The starting design is an 88-residue helical minibinder, set against a protein kinase domain-containing protein from Peronosporaceae.

Target: MQEVRSIFGLLWQLHANGLVHGDPRPPNVILYEERPLWIDHVEVQEASPHLREIDVEILTRSILSISRTVLLDPALKQLIDNYAKSATQEDMNLLAEEVYQCLVISN

Starting binder: SPRLLVELYKEFQRDLQPLIRQAHLLDRADFKVVMDALFRVSDAFMAELGRIRAAGGPGVPRAVRALRRQYKKDLREIERYIRRHRRQ

Modelled complex:
């Protein structure tokens, strides 16, 4: 759980600074003593609601191994939509918690 | 300007990644020293980037240049440490 929360938190910090990552997947993160760091300088851009949505969907699908062509569970979709609009840490945390629960259930 | 901050972040990431790779060539004790330092530099960079964004205004270009100078200085010190302690 801490790793999932840490990675989503790292992404939120980038969004809070007006940036989006463009390819925020776990292989592009180094975890050192549970501290995450982006290790790729992929297509960073100025943030917008649409670009935040794309970022968090990429991360969500990557953690859960959900193919791009598969429909997301409605609860996940709603949390992603909520975060993309609000850009708040609280909504990112809610998304991260649901992703973790989905991960635990599938394992 | 948001563009200046985007480009500065991308530059920082390009400079940071090679040092992370080089750190993996060190023994465990030196790897820890370098990784701790790299995380401290990254944290300081992100905090200052955020302050520049929040302040905005005509001072942004000067603040961007100052942050660029500071982080490059910090990374050069870490790179020198790596070179001195690298295995053959």
């Amino acid at each position: 759980m801490q790793e999932v929360r840490s990675i989503f938190g790292l992404l939120w910090q980038l969004h809070a600074n007006g940036l989006v990552h463009g390819d925020p997947r776990p292989p592009n993160v180094i975890l050192y003593e549970e501290r995450p760091l982006w290790i790729d300088h992929v297509e960073v851009q100025e943030a917008s609601p649409h670009l935040r949505e794309i970022d968090v969907e990429i991360l969500t699908r990557s953690i859960l191994s959900i193919s791009r062509t598969v429909l997301l569970d409605p609860a996940l979709k709603q949390l992603i939509d909520n975060y993309a609009k609000s850009a708040t840490q609280e909504d990112m945390n809610l998304l991260a918690e649901e992703v973790y629960q989905c991960l635990v259930i599938s394992n | 300007s948001p563009r200046l901050l985007v480009e500065l972040y991308k530059e920082f990431q390009r400079d940071l990644q090679p040092l992370i790779r080089q750190a993996h060539l060190l023994d465990r004790a030196d790897f820890k020293v370098v990784m701790d330092a790299l995380f401290r530099v990254s944290d300081a960079f992100m905090a200052e980037l955020g302050r520049i964004r929040a302040a905005g205004g005509p001072g942004v270009p000067r603040a961007v240049r100052a942050l660029r100078r500071q982080y490059k200085k910090d990374l050069r010190e870490i790179e020198r440490y790596i070179r001195r302690h690298r295995r053959q």

Binder helix 1 runs along the target's loops, with V6 and Y9 against target L19 and V44. On helix 2, F39 lies against target Y32, R35, P36 and L37, K32 forms a salt bridge with target E33, and M46 and R53 reach target N17.

All structures and binding outcomes here come from computed models of the complex, not from measurement. Every swap is in the binder, and each mutant is compared with the baseline, the best design so far.

## Mutant 1

What does L49F do in helix 2?

Result: The mutant ranks higher and becomes the baseline. Leucine only grazes target N17 and L19, whereas phenylalanine rests against both. The larger ring probably fills space that leucine leaves open.

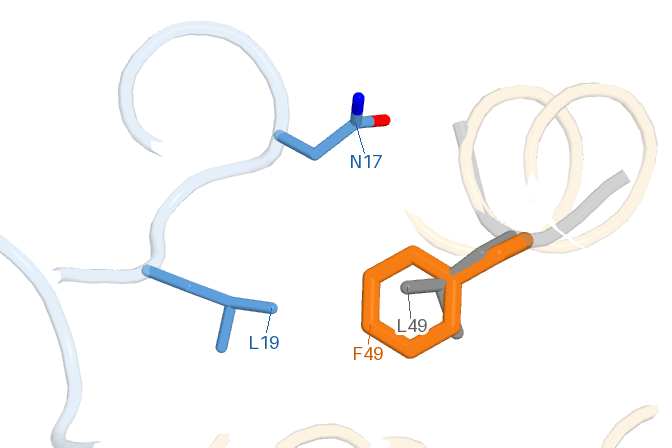
L49F beside target N17 and L19, with the old side chain gray, the new one orange and target residues blue. The close-ups each come from a single predicted structure, whose polar contacts are dashed; the discussion ignores those that don't recur across predictions.

## Mutant 2

How does L16K fare in helix 1?

Result: It is predicted to bind worse. Lysine still leans on target L37, but its charge may suit that hydrophobic neighbor less well. Binder Y9 also loses a hydrogen bond to target H41.

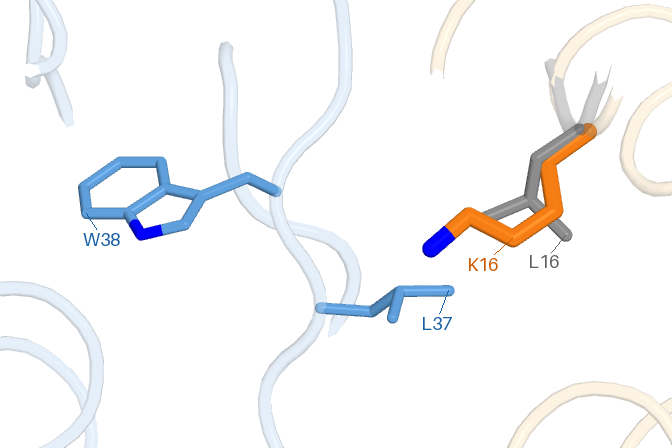
L16K with target L37 and W38.

## Mutant 3

What follows from pairing K32L with D43N?

Result: Predicted affinity is far lower. The salt bridges from K32 to target E33 and from D43 to target R35 both disappear. Leucine meets target Y32 and binder D36 takes up target R35, apparently without making up the loss.

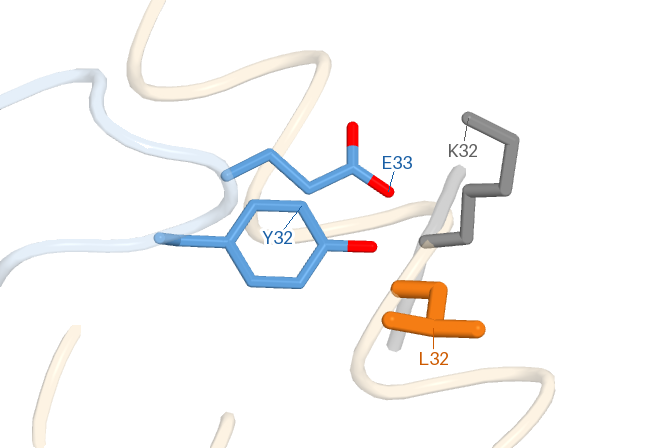
K32L with target Y32 and E33.

## Mutant 4

What about P2Y, at the start of helix 1?

Result: This mutant scores below the baseline. Tyrosine keeps proline's contact with target E46, but binder V6 loses target Q45 and E46. The bulkier ring may nudge this end of the helix away.

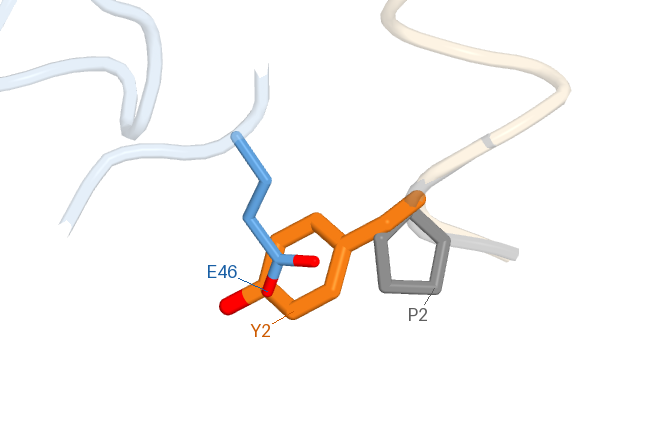
P2Y beside target E46.

## Mutant 5

What does the added hydroxyl of F49Y do?

Result: Predicted affinity is about the same, so F49 stays. Either ring covers target N17 and L19, suggesting that the ring is what counts. Target R35 trades binder D43 for D36 as its salt-bridge partner.

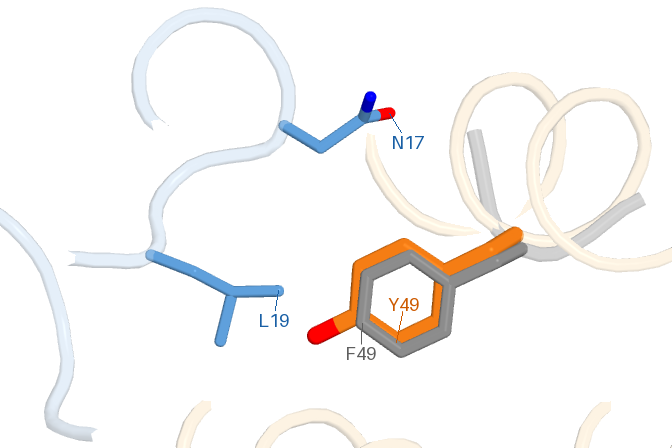
F49Y with target N17 and L19.

## Mutant 6

How do Y9A, Q13N and D43E fare together?

Result: The mutant ranks far lower. It cannot be placed reliably on the target, so its contacts are unknown. Alanine removes a ring that spans target L14, L19, H41 and V44, a plausible cause, though the other swaps also alter the partners of target H41 and R35.

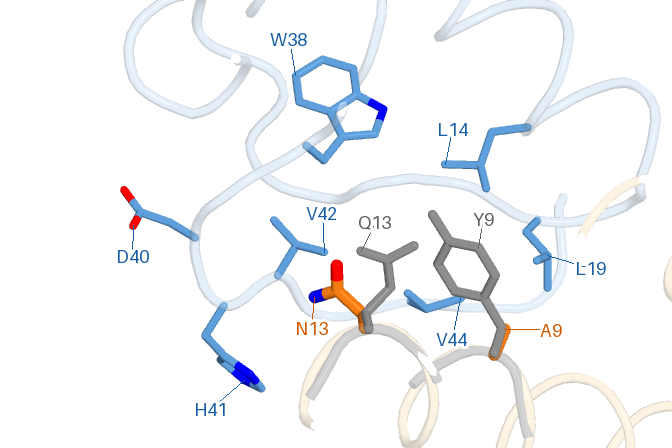
Y9A and Q13N amid target L14, L19, H41, V44 and nearby residues.

## Mutant 7

What if Y9F removes one hydroxyl while F39Y adds another?

Result: The pair is expected to make a much weaker binder. F9 loses target H41, hydrogen bond included. Y39 bonds to the backbone of target Y32 and R35 but leaves P36, while binder V6 and Q13 also shed contacts. New hydrogen bonds may not repay disturbed packing.

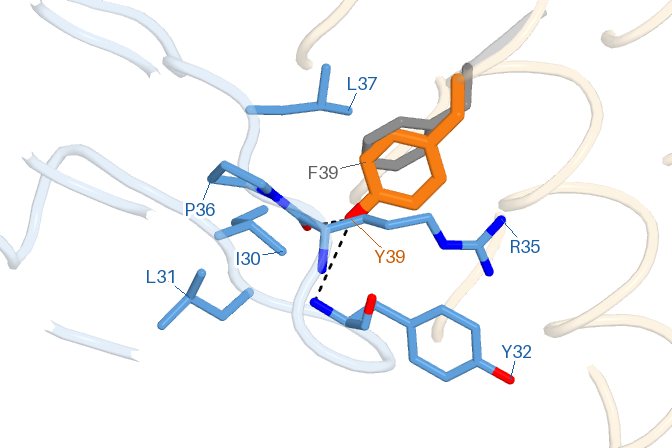
F39Y near target Y32, R35, P36 and L37.

## Mutant 8

Where do Q17W, M46V and R53Y take the design?

Result: It scores below the baseline. Tryptophan gains contact with target I39, but the shorter valine hardly reaches target N17, and tyrosine lacks arginine's hydrogen bond to that residue's backbone. A looser hold around target N17 is one possible cause.

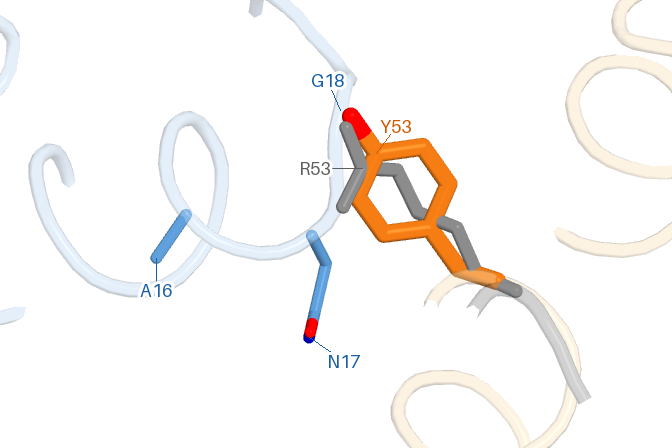
R53Y with target A16, N17 and G18.

## Mutant 9

What comes of K32R with F49E?

Result: The mutant is predicted to bind worse. Arginine preserves the salt bridge to target E33 and adds a backbone hydrogen bond with target Y32. Glutamate bonds to target N17 but leaves L19. Losing that hydrophobic cover is the likelier cost, although the swaps are not separated.

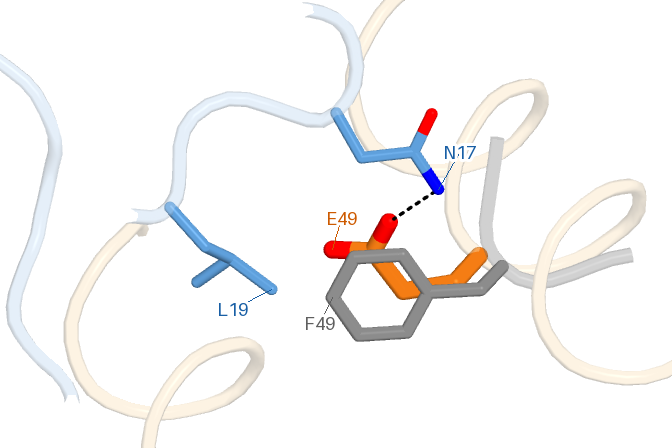
F49E with target N17 and L19.

## Mutant 10

What is the effect of V6I, F39Q and M46F?

Result: The design ranks far lower, and the model finds no dependable placement for it. Glutamine replaces the ring lying across target Y32, R35, P36 and L37, while the other swaps add bulk at existing contacts. Any of them could be responsible.

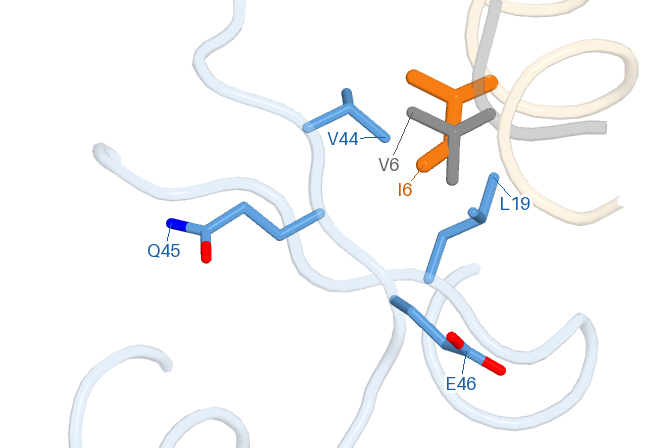
V6I with target L19, V44, Q45 and E46.

## Mutant 11

How does the combination of Q13G, S42Y and G59D perform?

Result: Predicted affinity is higher, and all three swaps enter the baseline. Tyrosine settles against target L37, which serine only brushes. Glycine nearly gives up target H41, yet binder K10 and Q17 gain hydrogen bonds to the backbone of target V42 and I39, perhaps because helix 1 can sit closer. Position 59, in helix 3, has no steady contact before or after. No single swap can take the credit.

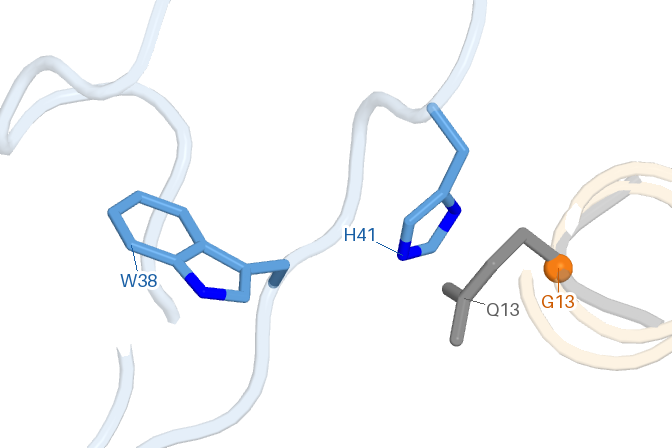
Q13G near target W38 and H41.

## Mutant 12

What does R76K do in helix 3?

Result: The ranking is essentially unchanged, and R76 stays. Both side chains are positive, and neither makes lasting contact with the target.

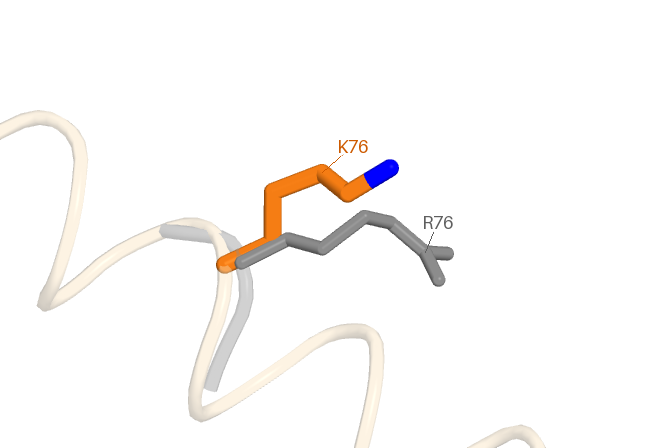
R76K, with no target residue close enough to be drawn.

## Mutant 13

What happens with D43W and M46E?

Result: This mutant scores far below the baseline. Tryptophan exchanges the salt bridge to target R35 for contact with target L10 and Q13, and glutamate hydrogen-bonds to target N17 instead of lying against it. Binder Y9 and K10 lose hydrogen bonds, suggesting that the disturbance spreads to helix 1.

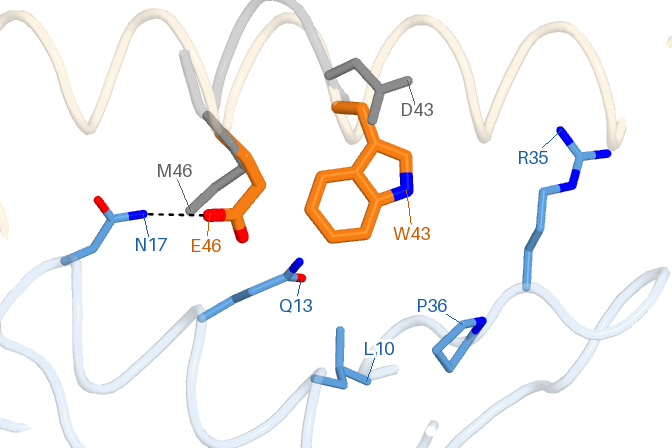
D43W and M46E with target L10, Q13, N17, R35 and P36.

## Mutant 14

How does Y9F fare alongside Y42K?

Result: The mutant is expected to be a weaker binder. F9 keeps tyrosine's neighbors, with a backbone hydrogen bond to target H41, and K42 still touches target L37. Lysine may cover that leucine less well than a ring, but binder V6 and K10 also lose contacts, so the cause is uncertain.

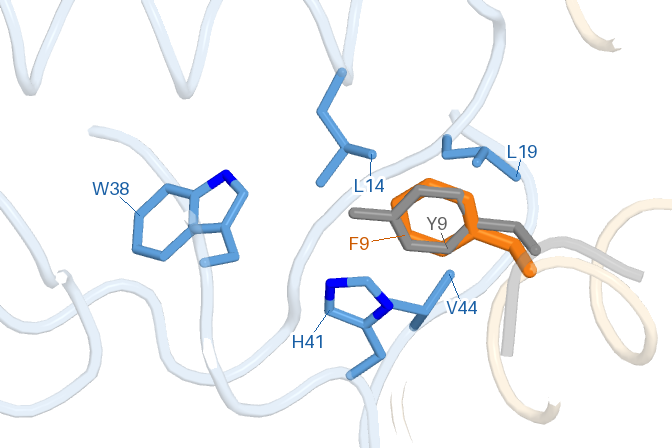
Y9F with target L14, L19, W38, H41 and V44.

## Mutant 15

What do Y9A, F49E and R53E do together?

Result: Predicted affinity is far lower, with no trustworthy binding position. The swaps remove both rings that meet target L19, along with the arginine that bonds to the backbone of target A16 and N17. Too little may remain to anchor this region.

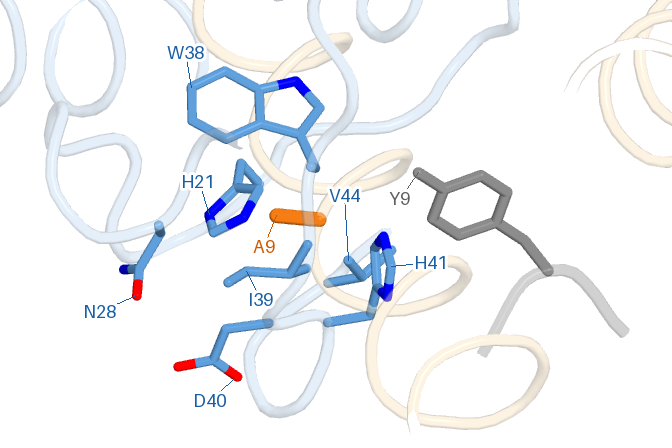
Y9A laid onto the earlier design's pose, near target H41, V44 and their neighbors.

## Mutant 16

What does L16K do when joined by Q17S?

Result: The pair is predicted to bind better and is carried forward. Leucine by now hardly touches target L37, and lysine instead hydrogen-bonds to the backbone of target W38. Serine keeps the bond to the backbone of target I39 and also nestles against that residue. L16K alone ranks lower in mutant 2, so its value probably depends on its surroundings, now including G13, S17 and Y42.

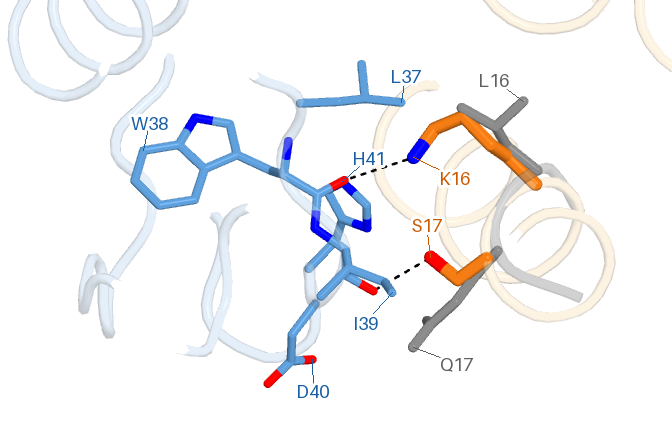
L16K and Q17S along target L37, W38, I39, D40 and H41.

## Mutant 17

How does K16N compare?

Result: It ranks lower. Asparagine loses the hydrogen bond to the backbone of target W38 and only skims target L37. It is probably too short, which supports a role for lysine's reach in this setting.

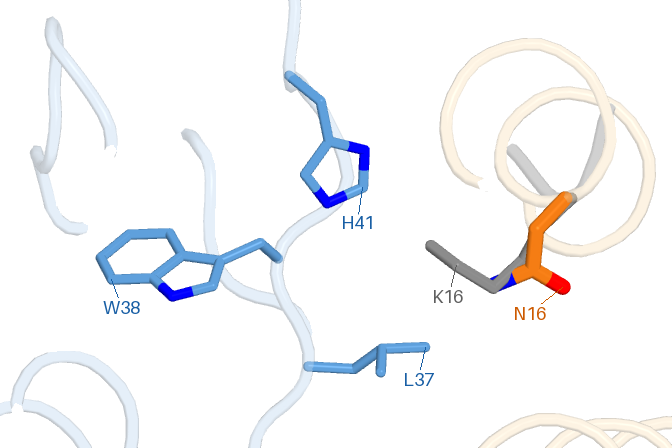
K16N with target L37, W38 and H41.

## Mutant 18

What do the aromatic swaps P2Y, S17W and G50Y bring?

Result: The design is predicted to bind much worse. The tyrosines gain hydrogen bonds to the backbone of target E46 and Q13, but tryptophan loses the one to target I39. Binder V6 comes away from target L19, Q45 and E46, echoing P2Y alone. The added bulk may prop the helices off the surface.

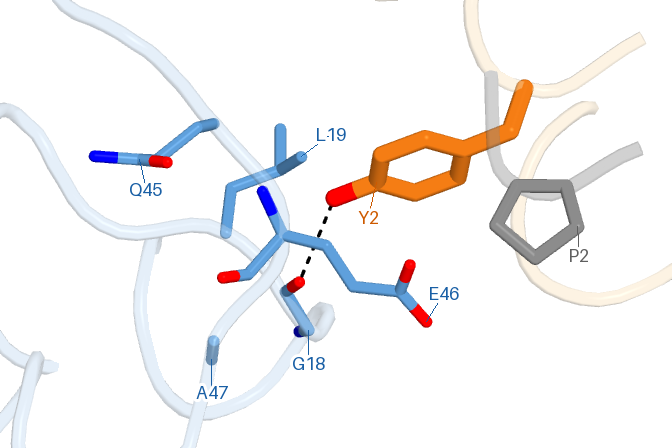
P2Y near target G18, L19, Q45, E46 and A47.

## Mutant 19

What does F31Y change in helix 2?

Result: It scores about level with the baseline, and F31 stays. Both rings rest against target Y32, and the hydroxyl finds no new partner.

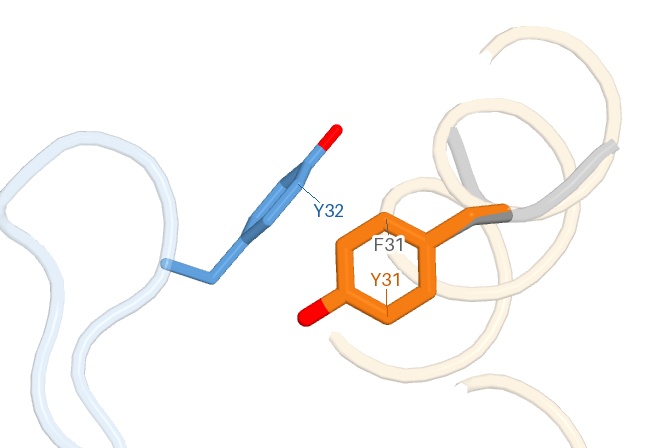
F31Y beside target Y32.

## What this target wants

The best design is mutant 16, carrying Q13G, L16K, Q17S, S42Y, L49F and G59D. It ranks far higher than the start, and its interface is predicted with confidence.

Final binder: SPRLLVELYKEFGRDKSPLIRQAHLLDRADFKVVMDALFRVYDAFMAEFGRIRAAGGPDVPRAVRALRRQYKKDLREIERYIRRHRRQ

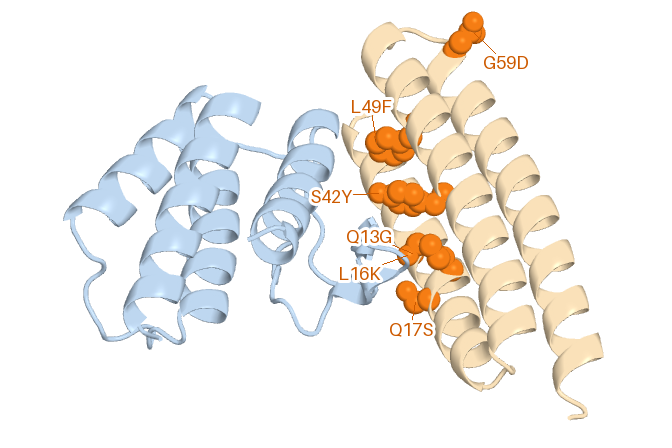
The final complex, with the target pale blue, the binder pale orange and side chains that differ from the start as orange spheres.

The predictions favor rings over the target's hydrophobic patches: binder Y9 on target L14, L19, H41 and V44, and F39 and Y42 around target L37. Binder position 49, by target N17 and L19, and position 31, by target Y32, accept phenylalanine or tyrosine.

Along helix 1, they favor compact P2, V6, G13 and S17, with K10, K16 and S17 bonding to the target backbone. On helix 2, they favor keeping K32 and D43 opposite target E33 and R35, and M46 and R53 against target N17. Many of these preferences rest on combined swaps and remain tentative.

The models argue against bulky rings at binder positions 2 and 17, shortening K16, removing both salt-bridging charges together, and trading interface rings for small or polar side chains. An extra hydrogen bond is not expected to help if the surrounding packing is lost.